Researcher: The target is an anti-sigma factor antagonist from Mycobacteriales.

Target sequence: MTEQSGDPVTPTAFGIEKSQADHAVVLAVSGEVDMLTAPQLVEAIQTALAAGPPALIVDLSKVDFLASAGMTVLVTANAQVAPPTRFAVVADGPATSRPIKLMGIDSVFPLYRTLDSALSSLAGE

Starting nanobody: QLQLVESGGGLVQPGGSLRLSCEASGFTVSGAFMYWYRQAPGKQRELVAFILGEGVTNYADSVKGRFTISRDNAKNTVYLQMNSLRPEDTAIYYCAKKEFEYGELSSYWGKGTPVTVSS

Backbone model:
């Protein structure tokens, strides 16, 4: 159990911030990814893929809750990505990589603990 | 009420084939995370394969190239085609549905269908 010592007056708002890192488009997701917010992530992924980037990374490091609906978005995105575009997910923690592992999908798409390791892997291979 | 009913198990010789079926009711398989597990006597239950809503599949290393998971959405049924069977594949095979909602893993299991691979 993660110890929260602060007083969370405002819940983390769902958000997606797009940026460029090396050869990859990075979608930095924050807040909760569930049935209500998953459609916004689908749209962001589809828009990013339509531009034909060399790589797309979905960075979940600021996500504090990932439901099955969010995991479905990631699996579907991985299945839809066509060469030469590469796809990866960044997640490390009880809100993200733990549910991915519990659902048995941690080997379905490239999964890295940090953005730097995702960028290194996509650049070398 | 959610139900998963496996069928198609039986006795088969090494090198033989079986197709297992998992008929679901109370939910639709086309949006779900659907799994096949197996458990040999005295051993822990292990993942064999899974299939997701977009048809993405994954397999345990021990069955890759021999087993195929598939789905018929119209019949709300998941299949496991097992080819080139070996004595080590002897187990009770379970169909499962898993979901992760509100911070909790929920797992729904069938009663299992036994498969025996023996000369």
């Amino acid at each position: 159990m993660t110890e929260q010592s602060g007083d969370p007056v405002t819940p983390t708002a769902f958000g997606i911030e797009k940026s460029q890192a090396d050869h990859a488009v990075v979608l930095a997701v924050s807040g909760e990814v569930d049935m209500l917010t998953a459609p916004q992530l689908v749209e962001a992924i589809q828009t990013a893929l339509a531009a034909g980037p060399p790589a797309l990374i979905v960075d979940l490091s600021k996500v504090d809750f990932l439901a099955s609906a969010g995991m479905t978005v990631l699996v579907t995105a991985n299945a839809q990505v066509a060469p030469p575009t590469r796809f990866a997910v960044v997640a490390d923690g009880p809100a993200t990589s733990r549910p991915i592992k519990l659902m048995g999908i941690d080997s379905v798409f490239p999964l890295y603990r940090t953005l730097d390791s995702a960028l290194s892997s996509l650049a070398g291979e | 009420q959610l139900q998963l009913v496996e069928s198609g198990g039986g006795l088969v010789q090494p090198g033989g084939s079986l197709r297992l079926s998992c008929e679901a009711s109370g939910f639709t398989v086309s949006g779900a995370f659907m799994y096949w597990y197996r458990q040999a006597p005295g051993k822990q239950r292990e993942l064999v394969a899974f299939i997701l809503g977009e048809g993405v599949t994954n397999y345990a290393d021990s069955v890759k190239g021999r087993f195929t998971i598939s789905r018929d959405n119209a019949k709300n049924t998941v299949y496991l085609q097992m080819n080139s069977l070996r004595p080590e594949d002897t187990a009770i095979y379970y169909c499962a549905k898993k979901e992760f909602e509100y911070g909790e893993l929920s797992s729904y299991w069938g009663k299992g269908t036994p498969v025996t691979v023996s000369s």

Modeller: Every structure here, and every gain, loss or tie in binding, is computed rather than measured.

Researcher: Numbering sequentially along each chain, is F33Q/V56I at least as good as the starting nanobody?

Modeller: No, it is predicted to fall short. Binder Phe33 in CDR1 lies against target Met71, Thr72, Met103 and Ile105, and binder Val56 in CDR2 meets target Val75. The mutant cannot be placed reliably. Polar glutamine may suit that greasy patch poorly, but either substitution could be responsible.

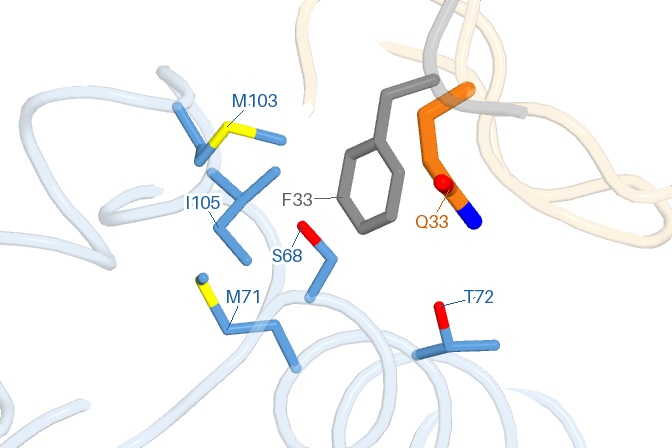
F33Q laid onto the earlier pose, with the old side chain gray, the new one orange, and target Ser68, Met71, Thr72, Met103 and Ile105 blue. Here and below, any dashes link polar atoms that lie close in one sampled model; the text counts only contacts that most of the models share.

Researcher: Would F50V strengthen the grip?

Modeller: No, predicted binding stays roughly where it was. Binder Phe50 in CDR2 touches target Ile105 and Val108, while valine keeps neither contact, so those contacts seem to bring little net benefit here. The starting design remains the current lead.

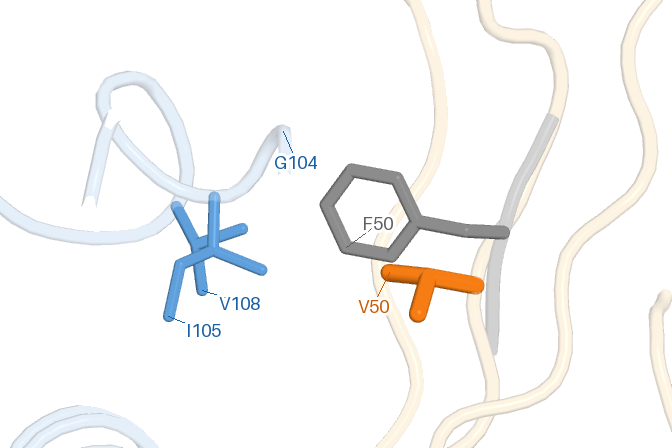
F50V beside target Gly104, Ile105 and Val108.

Researcher: How does predicted affinity change with F50G?

Modeller: It rises, making this the current lead. Glycine also gives up the ring's contacts, but binder Leu52 in CDR2 now reaches target Ile105. Removing the whole side chain may let that leucine settle better.

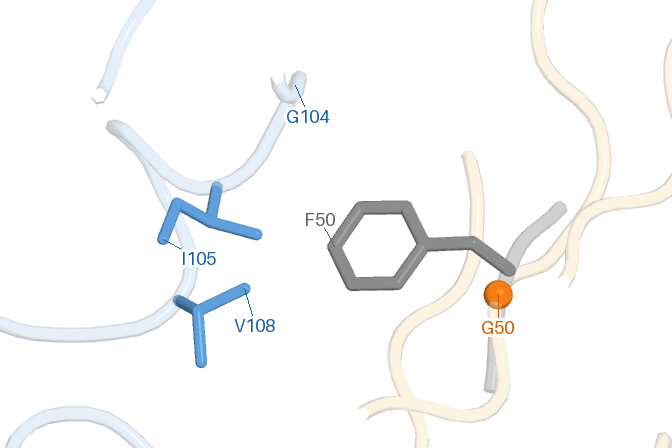
F50G beside target Gly104, Ile105 and Val108.

Researcher: Suppose I introduce F33L. What happens to binding?

Modeller: Predicted binding drops sharply. The ring spans target Ser68, Met71, Thr72, Met103 and Ile105, whereas leucine reaches only Met103. Binder Phe100 loses a backbone hydrogen bond to target Ser68, and new bonds from binder Lys98 and Glu101 do not compensate. This patch seems to need a broad aromatic face.

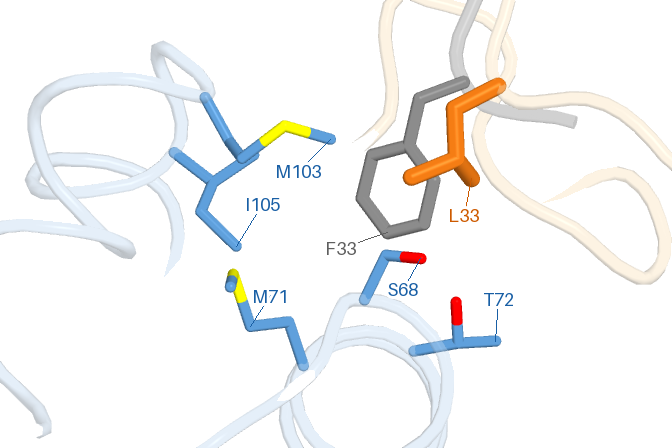
F33L among target Ser68, Met71, Thr72, Met103 and Ile105.

Researcher: Does N58H clear the bar set by the current lead?

Modeller: Yes, it is predicted to surpass it, and is carried forward. Binder Asn58 in CDR2 touches only target Val108. Histidine keeps that contact and also rests against target Ser107, hydrogen-bonding to it, while binder Lys98 bonds to the backbone of target Leu102. A compact polar ring plausibly suits this partly polar, partly greasy loop.

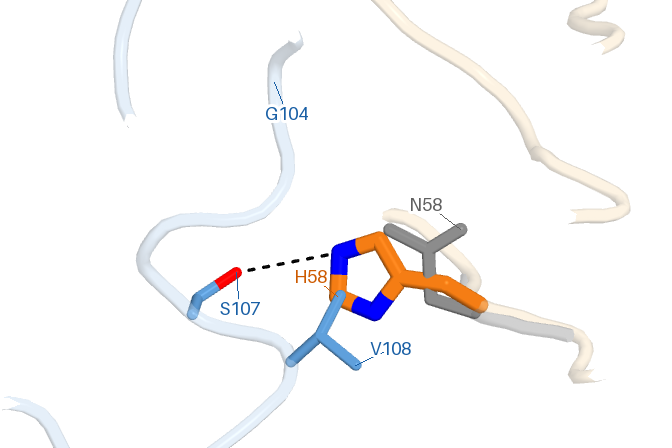
N58H near target Gly104, Ser107 and Val108.

Researcher: Would L52V/S107E in the binder tighten its hold?

Modeller: No, modelled binding is about level, and neither substitution is kept. Valine touches target Val75 and Ile105 as leucine does, and the binder's own position 107, in CDR3, makes no lasting contact either way. Binder His58 shifts its hydrogen bond from target Ser107 to the backbone of Gly104, and binder Val56 leaves target Ala79.

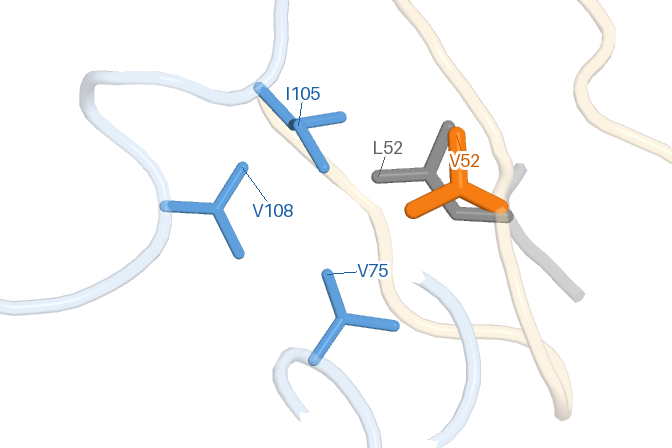
L52V beside target Val75, Ile105 and Val108.

Researcher: Describe the change in predicted affinity from G50F.

Modeller: It falls, so glycine stays. The restored ring meets target Val75, Ile105 and Val108, but binder Phe33 loses target Ile105, binder Val56 loses target Ala79, and binder His58 loses its hydrogen bond. Phe50 and Leu52 together may crowd the binder's surface.

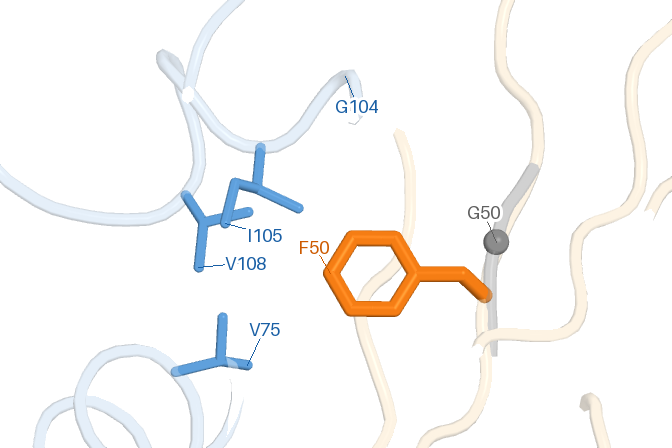
G50F with target Val75, Gly104, Ile105 and Val108.

Researcher: What happens if I introduce S30G?

Modeller: Predicted binding stays put, as does the current lead. Neither serine nor glycine at this CDR1 position engages the target consistently.

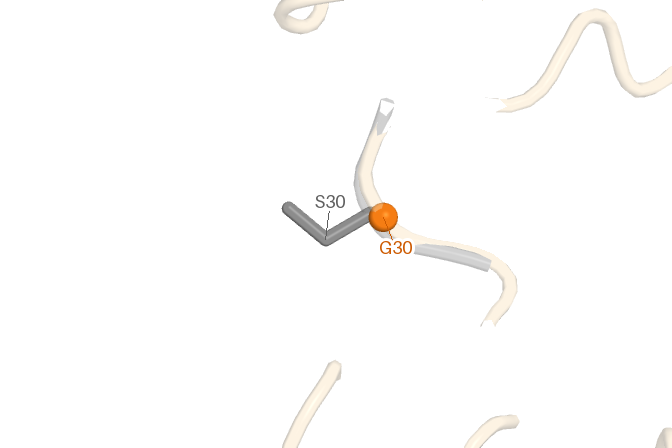
S30G, with no target residue close enough to draw.

Researcher: Is E99L/L105G at least as good as the current lead?

Modeller: No, it is predicted to fall short. Both sites are in CDR3. Binder position 99 only grazes target Ser68 and Met103 with either side chain. Glycine removes binder Leu105's hydrophobic contact with target Leu102, although binder Phe100 picks up that residue. The lost leucine may be the cost, but the substitutions are not separated.

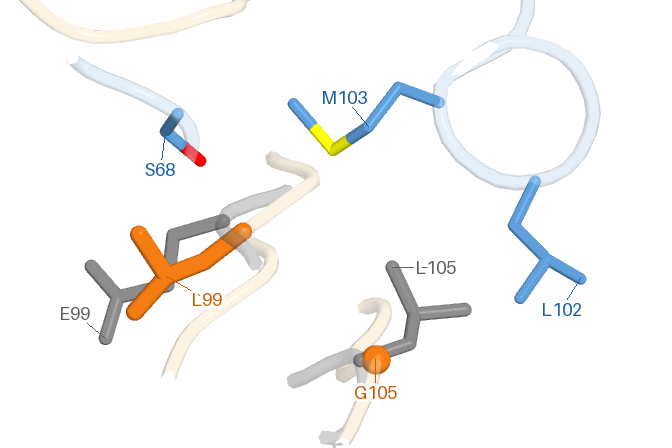
E99L/L105G near target Ser68, Leu102 and Met103.

Researcher: Would F33A/H58N strengthen the grip?

Modeller: No, the predicted grip is far weaker, with no dependable bound arrangement. Alanine removes the ring covering target Met71, Thr72, Met103 and Ile105, and asparagine replaces the histidine bonded to target Ser107. Given the earlier single substitutions, both probably contribute.

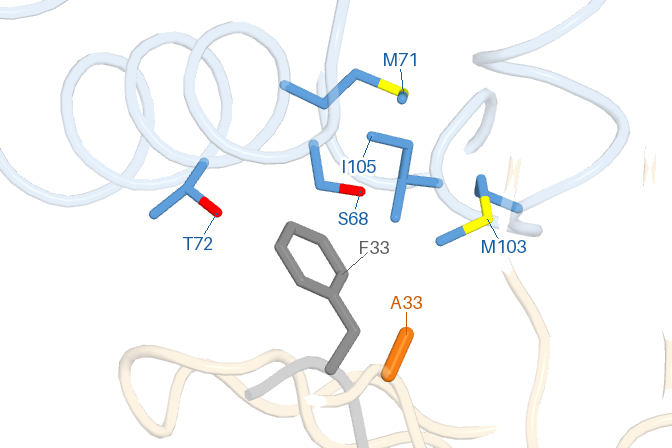
F33A with target Ser68, Met71, Thr72, Met103 and Ile105.

Researcher: How does predicted affinity respond to H58Y/L105M?

Modeller: It falls steeply. Tyrosine still touches target Val108 and hydrogen-bonds to target Ser107, but no longer nestles against that serine. Methionine keeps target Leu102 and adds Met103. These modest differences do not explain so large a loss, and neither substitution can be singled out.

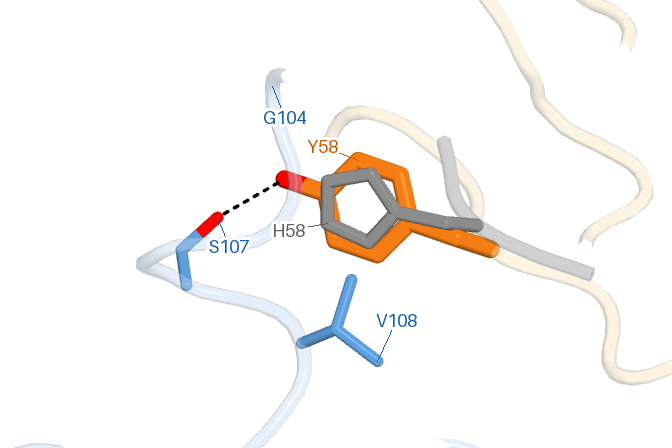
H58Y near target Gly104, Ser107 and Val108.

Researcher: Suppose I introduce H58L. What follows?

Modeller: Computed binding decreases. Leucine retains target Val108 but loses both the contact and the hydrogen bond with target Ser107. Hydrophobic bulk alone seems a poor replacement for histidine's polar ring.

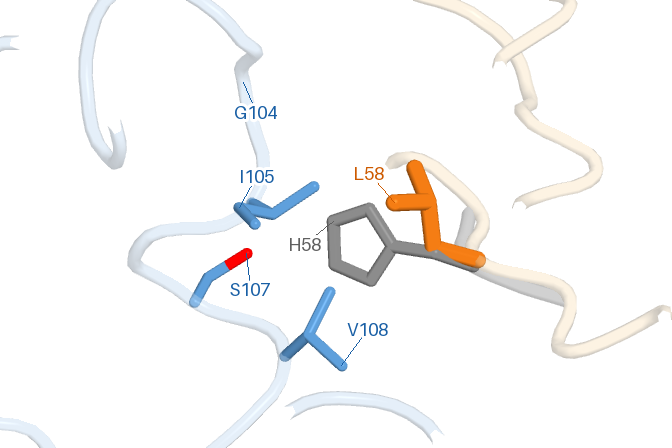
H58L near target Gly104, Ile105, Ser107 and Val108.

Researcher: Does G50F/L52V measure up to the current lead?

Modeller: Yes, it is predicted to surpass it, and becomes the current lead. Binder Phe50 covers target Val75, Ile105 and Val108, while the shorter Val52 leaves Val75 and Ile105 for target Thr72. Binder Val56 gains target Thr76, though binder His58 loses its bond to target Ser107. Since G50F alone does worse on the same background, valine appears to make room for the ring.

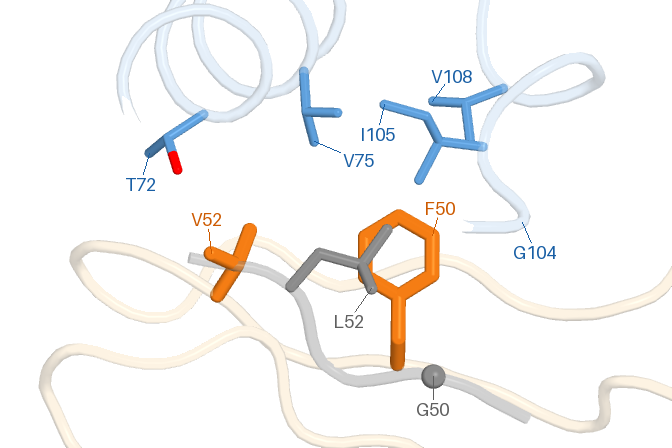
G50F/L52V with target Thr72, Val75, Gly104, Ile105 and Val108.

Researcher: Would V56L tighten the hold?

Modeller: No, the modelled hold weakens. Both side chains lie against Val75, Thr76 and Ala79 on a target helix, so the contacts offer no explanation. Compact valine may simply fit better.

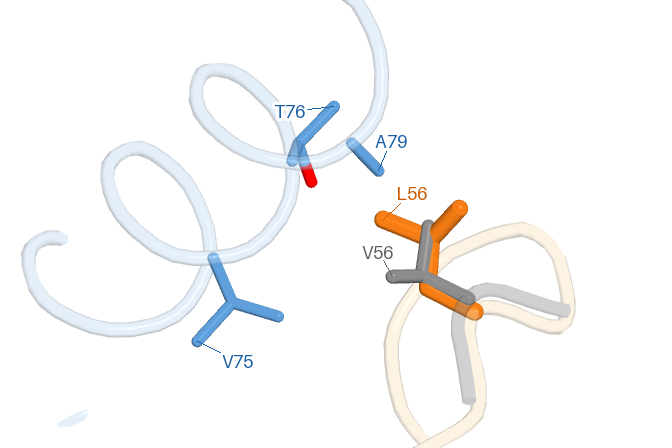
V56L against target Val75, Thr76 and Ala79.

Researcher: What does V52L/G53V do to predicted affinity?

Modeller: It falls a long way. Leucine keeps target Thr72 and adds Val75, while valine at binder position 53 loses glycine's light touch on Thr72. Binder Glu54 gains a hydrogen bond to that threonine, but binder Phe33 loses contact with it, and binder Phe100 loses its backbone bonds to target Ser68. Added bulk in CDR2 may displace the binder, though each substitution's share is unknown.

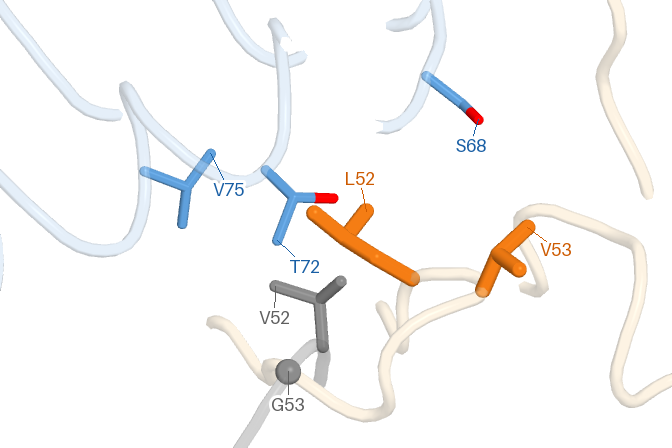
V52L/G53V near target Ser68, Thr72 and Val75.

Researcher: What happens to binding if I introduce Y35F?

Modeller: It is predicted to stay put, so tyrosine remains. Binder Tyr35 in CDR1 touches target Met103 and hydrogen-bonds to its backbone. Phenylalanine lacks the hydroxyl and meets target Ile105 instead, while binder Leu105 picks up Met103. The new packing may offset the missing bond.

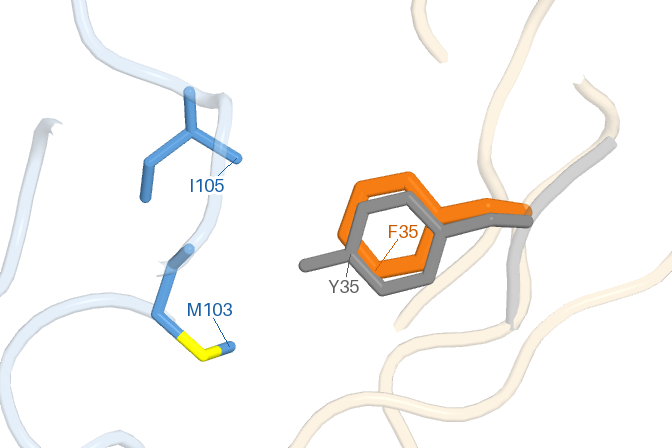
Y35F beside target Met103 and Ile105.

Researcher: Which design is best overall?

Modeller: The one carrying L52V/N58H relative to the start, with Phe50 back in place. It is predicted to bind far better than the starting nanobody, with a confidently modelled interface.

Final sequence: QLQLVESGGGLVQPGGSLRLSCEASGFTVSGAFMYWYRQAPGKQRELVAFIVGEGVTHYADSVKGRFTISRDNAKNTVYLQMNSLRPEDTAIYYCAKKEFEYGELSSYWGKGTPVTVSS

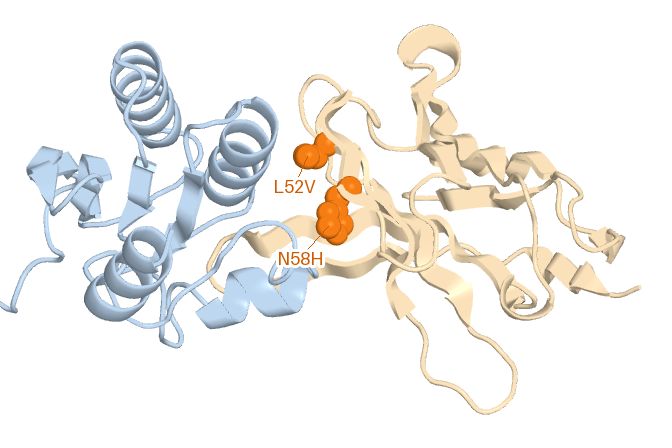
The final complex, with the target pale blue, the binder pale orange and the L52V/N58H side chains as orange spheres.

Researcher: What does this target want from a binder?

Modeller: The predictions favor a closely fitted, mostly hydrophobic surface. Binder position 33 wants an aromatic ring across target Met71, Thr72, Met103 and Ile105. Phe50 over target Val75, Ile105 and Val108 works best beside a small Val52. Valine is preferred to leucine at binder position 56, against the helix, and histidine to asparagine or leucine at 58, beside target Val108, although its hydrogen bond is absent from the best design.

In CDR3, Phe100 covers target Met71, Pro99, Leu102 and Met103 and bonds through its backbone to Ser68, while binder Lys98 and Leu105 hold target Leu102. None of those three is varied alone, so their preferences are less certain. Binder Ser30 and the Tyr35 hydroxyl look dispensable. The predictions argue against shrinking the binder's Phe33, pairing Phe50 with Leu52, or adding bulk to the neighbouring stretch of CDR2.